The target was an SRPBCC family protein from the Terrabacteria group.

Target sequence: MTKLREEVDIDAPADRVWAVVQEDATNAPKWSSHVAKIEKLDAGPPAKGTRYRYHLDLPGGLKETLEVEQSIYNKPKKCAGKFIRGPLKGTWSYTYTEKDGRTHVVYEMDYELAGFLRFAGGLLAGQYADGIRRNMSALKKYIEGGKGPKGSKASKAKAE

Starting nanobody, numbered sequentially along the chain: QVQLVESGGGLVQAGGSLRLSCAASGFTLSDYHVGWYRQAPGKQRELVAAILKNGMTFYADFVKGRFTISRGNAKNTVYLQMNSLSVEDTAVYYCATYKSSWQEDGEAAYWGQGTQVTVSS

Folding the sequences together gives this model.
Amino acid sequence: MTKLREEVDIDAPADRVWAVVQEDATNAPKWSSHVAKIEKLDAGPPAKGTRYRYHLDLPGGLKETLEVEQSIYNKPKKCAGKFIRGPLKGTWSYTYTEKDGRTHVVYEMDYELAGFLRFAGGLLAGQYADGIRRNMSALKKYIEGGKGPKGSKASKAKAE
Amino acid sequence: QVQLVESGGGLVQAGGSLRLSCAASGFTLSDYHVGWYRQAPGKQRELVAAILKNGMTFYADFVKGRFTISRGNAKNTVYLQMNSLSVEDTAVYYCATYKSSWQEDGEAAYWGQGTQVTVSS
């Protein structure tokens, strides 16, 4: 099992960050460079038990699908679950801590690579960690730039 | 009509070389990820090398740079060049095809029949 932890501070309330990341998950390709598409596999609003299929563009032109399931959906503090099909086996979590109108976001994974990928060694794991770090930075820029769910009436942000 | 056939095995002295071939008929091998496996008597089958559809390659730690996996798409074939062979490399070698790089060994779409490699001291 390999552990990964990445964090970011976002100048927005936790409810706003949650709306972008968890309620509007299928629009992640608008800010994430490594996710080509996200499909929600269950009807209705996101909740405990909701499953998603991610279409990932990995290094070397490798395209893979990753399916996840939410086992914890505690708005706006925590969403967590497991990898159920694809290149990763294990668990993942998003934790949101708000202080003074700002949110500290922590993403964690405890995982193993599946199939042939288990022989990729530390290089692929490092590239995956770098991708998550870039995604966290991109999320920060997206939200602080006033982007996100249409129900959010963010103040007029500086031009994008 | 669909077949995956290994060839190129045989008897070789330690330090020698062999080139194994994994040829497909009835389907396009370049649409699949391909793994070479081996099984010695009394041992579990183990991955030796793999080549993905995108050309990325993986090798087991025991290979230590001695083997090279490659594709010959014009011949619908995947090769395993084996150099600096030792007695510990004696096994039946199999190739297997997978649609996804993350599938478990037992989830192969097609397996070959195997080719014997015997390394004498």

Every structure and every change in binding described here was computed, and none was measured.

## Candidate 1

The predicted effect of F58→S + Q103→V + D105→T was negative, so the starting nanobody remained the reference. In CDR2, F58 had rested against target F116, F119 and A120, whereas serine reached only A120. In CDR3, position 103 stayed peripheral, and threonine gave up D105's salt bridge to target R118, which binder E104 took over. Lost hydrophobic packing was a plausible cause, though the edits were not separated.

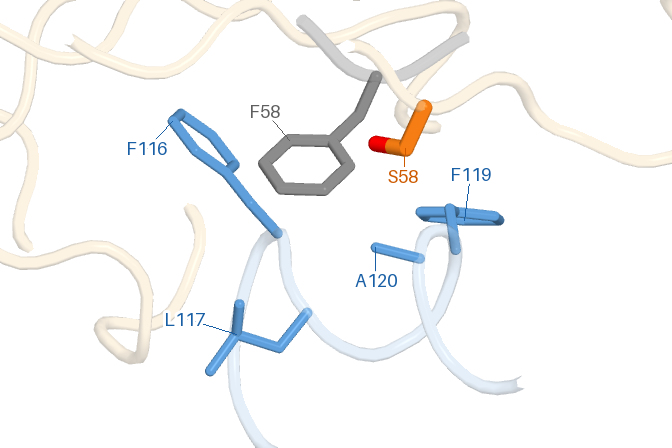
F58→S beside target F116, F119 and A120, with the old side chain gray, the new one orange and target residues blue. Dashes in these pictures mark polar contacts in a single prediction; the discussion ignores those that don't recur across predictions.

## Candidate 2

S100→E was favored by the calculation and became the reference. This CDR3 serine had made no lasting contact, and the glutamate lay near target E64. Like charges ordinarily repel, so the contacts did not explain the gain.

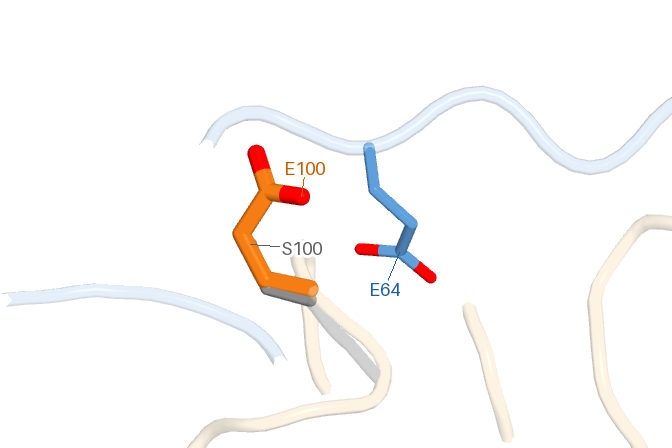
S100→E beside target E64.

## Candidate 3

With W102→K, the modelled interface deteriorated sharply. The CDR3 tryptophan had hydrogen-bonded to target E64 and lain against R85, G86, P87 and A114. With lysine, the nanobody could not be placed reliably. A long, charged chain may have suited this largely uncharged patch poorly.

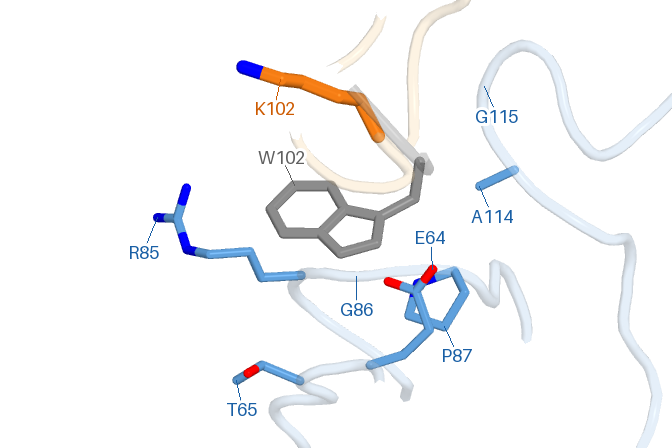
W102→K with target E64, R85, P87 and A114.

## Candidate 4

F58→L was predicted to be harmless but no improvement, and the reference stood. Leucine kept the contacts with target F116, F119 and A120, while binder A60 also met F119. An aromatic ring therefore seemed unnecessary at 58 when an aliphatic side chain could cover the same helical surface.

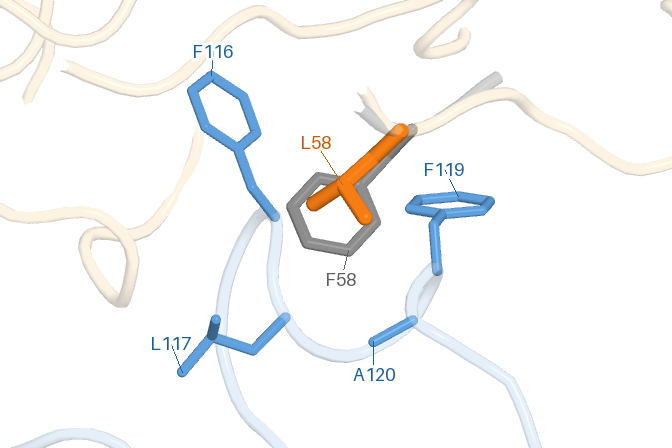
F58→L with target F116, F119 and A120.

## Candidate 5

H33→L + W102→E + E104→W was strongly disfavored. In the reference, CDR1's H33 touched target F116, W102 bonded to target E64, and CDR3's E104 paired with target K89. The edits removed that lysine's partner and may have brought another acid near E64, but no dependable pose emerged to show which mattered.

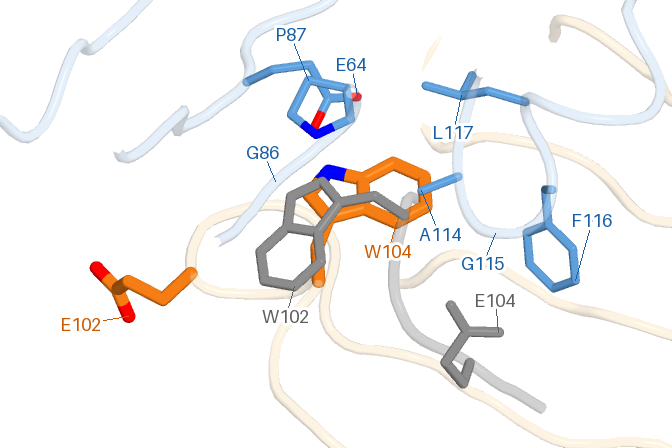
E104→W and W102→E laid onto the reference pose, near target E64, P87 and F116.

## Candidate 6

F58→D + Y98→E + W102→S was expected to give a weaker binder. Aspartate 58 held only target F119, glutamate 98 in CDR3 still touched F116, and serine 102 made a backbone hydrogen bond to G115. The nanobody shifted, gaining contacts through H33, Y37 and A50 but losing S101's backbone bond to target F116 and E104's salt bridge to target K89. Placing acids against phenylalanines probably carried a cost, although no edit was isolated.

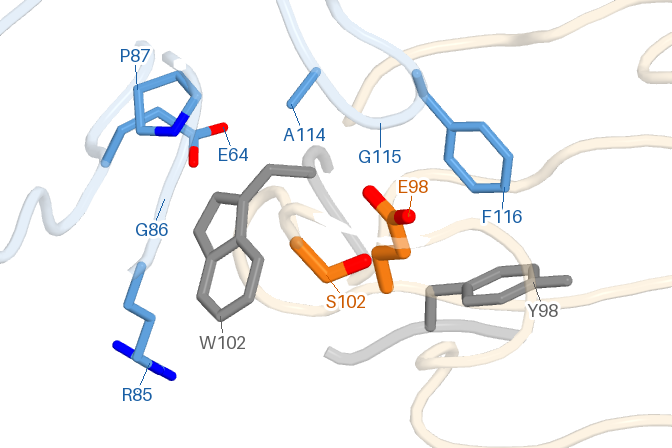
W102→S and Y98→E with target E64, G115 and F116.

## Candidate 7

F58→R was predicted to be harmful. Arginine still reached target F119 and A120 but lost F116. Binder D105 also lost its salt bridge to target R118, while E104 gained a bond to the backbone of target G115. Set beside leucine, this suggested that a charged side chain was a poor match for the exposed hydrophobic helix.

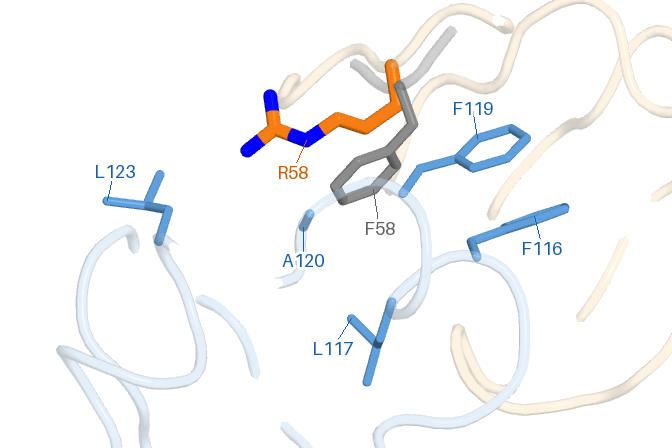
F58→R with target F116, F119, A120 and L123.

## Candidate 8

The predicted effect of V34→I + N54→F + W102→L was strongly negative, leaving no trustworthy pose. V34 in CDR1 had only grazed target F116, while N54 in CDR2 had hydrogen-bonded to the backbone of target G60. Phenylalanine could not supply that bond, nor could leucine replace tryptophan's bond to target E64, but each edit's share remained unknown.

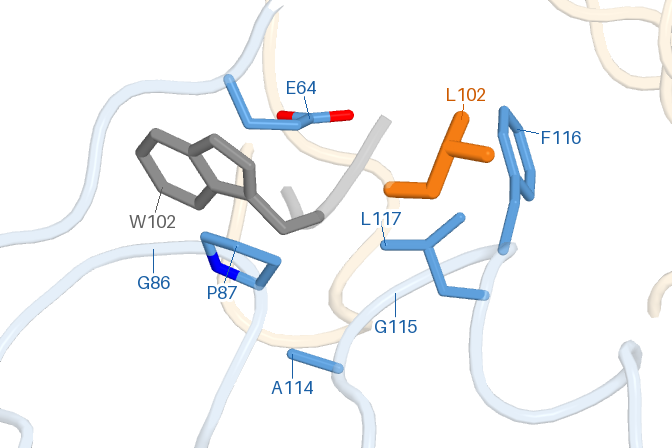
W102→L laid onto the reference pose, near target E64, P87 and A114.

## Candidate 9

The modelled interface deteriorated with W102→Y + Q103→N + D105→Y. Tyrosine 102 still covered target G86, P87 and A114 but lost E64 and R85. Position 103 remained marginal, and tyrosine 105 offered nothing in place of the salt bridge to target R118. The missing polar interactions may have accounted for the decline.

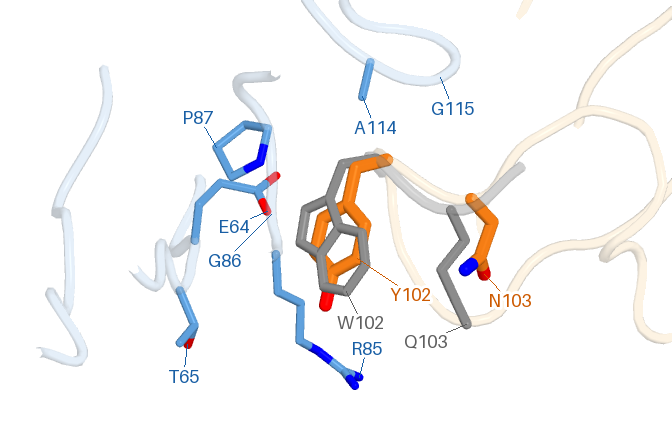
W102→Y and Q103→N with target E64, P87, A114 and G115.

## Candidate 10

L52→I + F58→W + W102→Y was expected to give a much weaker binder, and its placement was uncertain. L52 and F58 in CDR2 had both contacted target F116. Each edit was chemically conservative, but altered branching and a larger ring, together with the CDR3 change, may have spoiled a close fit.

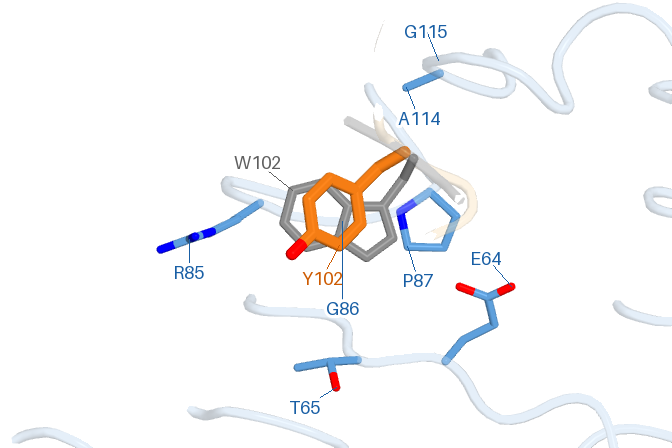
W102→Y with target E64, R85, P87 and A114.

## Candidate 11

W102→G was predicted to be helpful and was carried into the reference. Glycine gave up the tryptophan's packing and hydrogen-bonded to target E64 through its backbone. Binder E100 now lay against target K63 and E64 and bonded to the backbone of T65. Glycine's flexibility may have let CDR3 settle against this strand, as lysine apparently could not. Even a side chain with extensive contacts was thus replaceable.

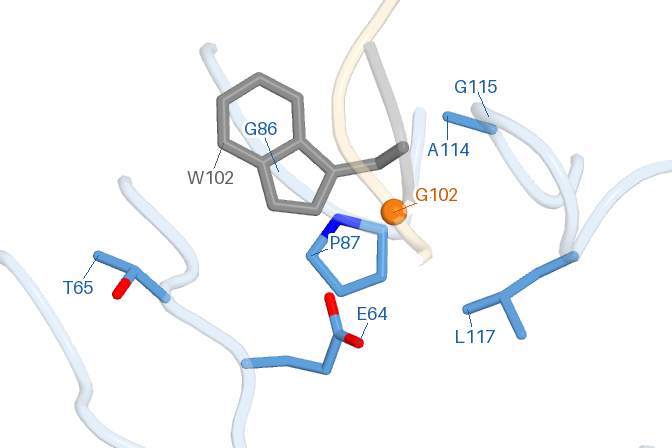
W102→G with target E64, T65, P87 and A114.

## Candidate 12

Y59→T was neutral in the calculation, leaving the reference unchanged. Both side chains at this CDR2 position merely brushed target F119, so there was probably little to lose or gain.

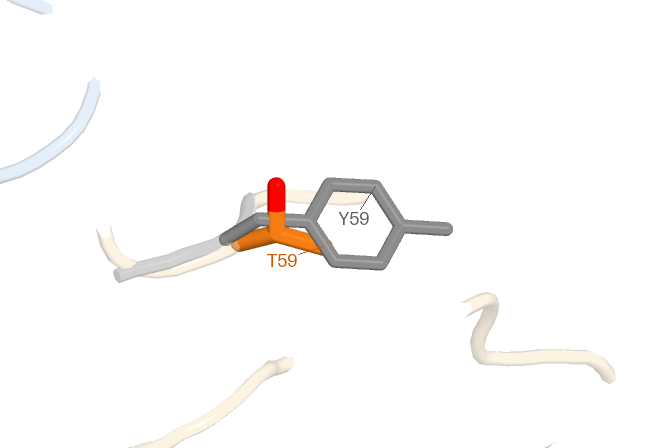
Y59→T, with no target residue close enough to be drawn.

## Candidate 13

With F58→L + Y59→T + S101→A, the modelled interface improved, and all three edits entered the reference. Positions 58 and 59 kept their contacts. In CDR3, alanine lost serine's side-chain bond to target E64 but retained the backbone bonds to E64 and F116 and the contact with L117. Framework residues Y37 and A60 met target F116 and F119, respectively.

The first two edits had each been neutral, which hinted that alanine suited its place beside target L117. It was never tried alone, however, so the gain could only be assigned to the combination.

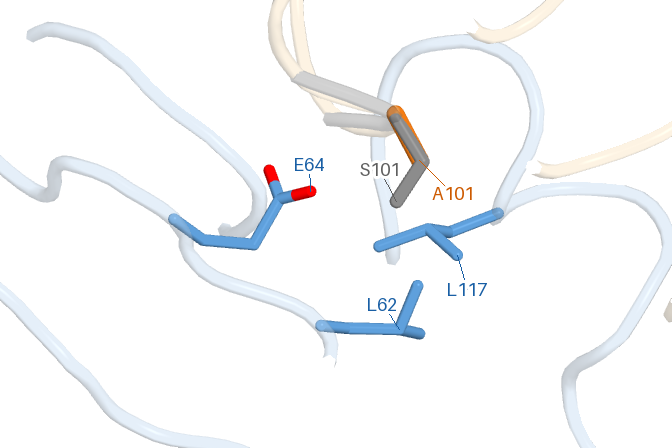
S101→A with target L62, E64 and L117.

## Candidate 14

The calculation disfavored N54→Y. Asparagine had touched target L62 and hydrogen-bonded to the backbone of G60. Tyrosine lay against G61 and L62 without that bond, suggesting that a small polar partner served this target loop better than added surface.

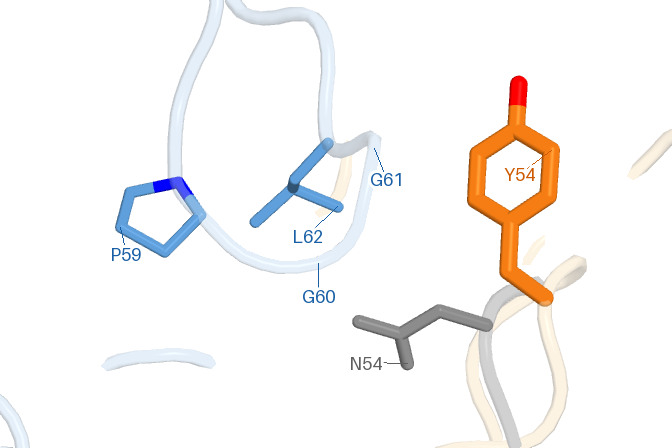
N54→Y with target P59, G60, G61 and L62.

## Candidate 15

H33→F + Y98→R + D105→P was predicted to be very harmful. Positions 33 and 98 still touched target F116, and F33 reached target L62 as binder N54 lost it. Proline abolished the salt bridge to target R118. That loss, a constrained CDR3 backbone or a charge beside F116 could each have contributed.

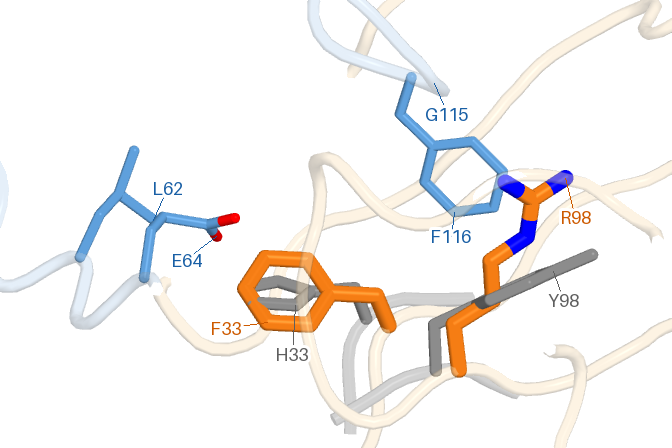
H33→F and Y98→R with target L62, E64, G115 and F116.

## Candidate 16

L58→Q + A101→S + D105→L was heavily disfavored and yielded no reliable pose. The edits made the partner of target F116 and F119 polar and removed the acid that had paired with R118. Serine 101 had been tolerated in earlier references, so suspicion fell mainly on the other two edits.

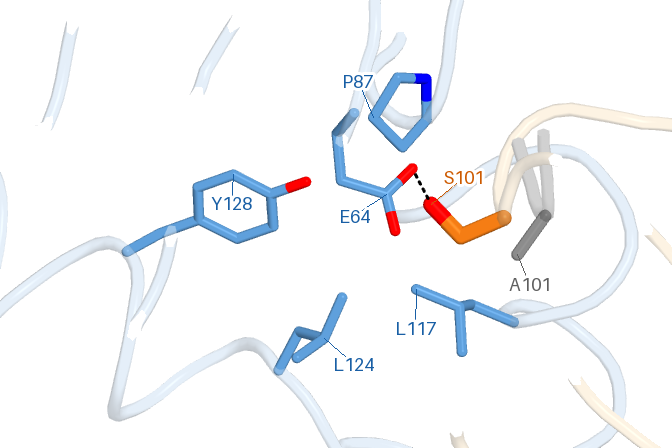
A101→S with target E64, P87 and L117.

## Candidate 17

The predicted effect of E100→S was strongly negative, and glutamate stayed. It had nestled against target E64 and T65, hydrogen-bonding to both the backbone and side chain of T65, whereas serine scarcely reached E64. In this remodelled loop, those interactions apparently outweighed the repulsion between the acids.

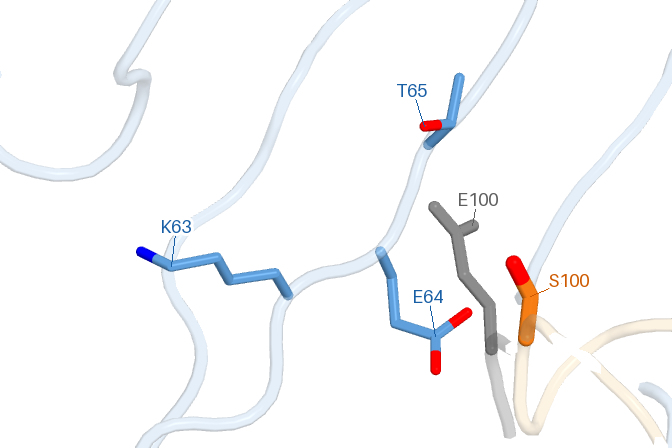
E100→S with target K63, E64 and T65.

## The final design

Candidate 13 was the best overall. It carried F58→L + Y59→T + S100→E + S101→A + W102→G, had a confidently modelled interface and was expected to be a much stronger binder than the start.

Final sequence: QVQLVESGGGLVQAGGSLRLSCAASGFTLSDYHVGWYRQAPGKQRELVAAILKNGMTLTADFVKGRFTISRGNAKNTVYLQMNSLSVEDTAVYYCATYKEAGQEDGEAAYWGQGTQVTVSS

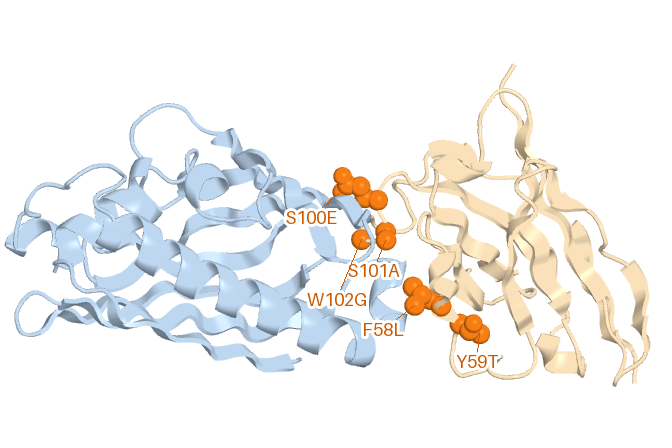
The final complex, with the target pale blue, the binder pale orange and side chains that differ from the start as orange spheres.

The predictions favored a largely hydrophobic cradle for target F116, built from binder H33, Y37, L47, A50, L52, L58 and Y98, with L47, L58 and A60 also covering target F119. At 58, leucine or phenylalanine served.

In CDR3, they favored glutamate at 100 to reach target T65, a small residue at 101 and glycine at 102, with the backbone of the latter two bonding to target E64. Around this core, binder N54 bonded to target G60, and the acids E104, D105 and E107 paired with target K89, R118 and R85, respectively, although no salt bridge was tested alone.

The clearest things to avoid, according to the predictions, were arginine at 58, tyrosine at 54, lysine at 102 and a return to serine at 100. Combinations that made 58 polar, put a charge at 98 or removed D105 were also consistently disfavored.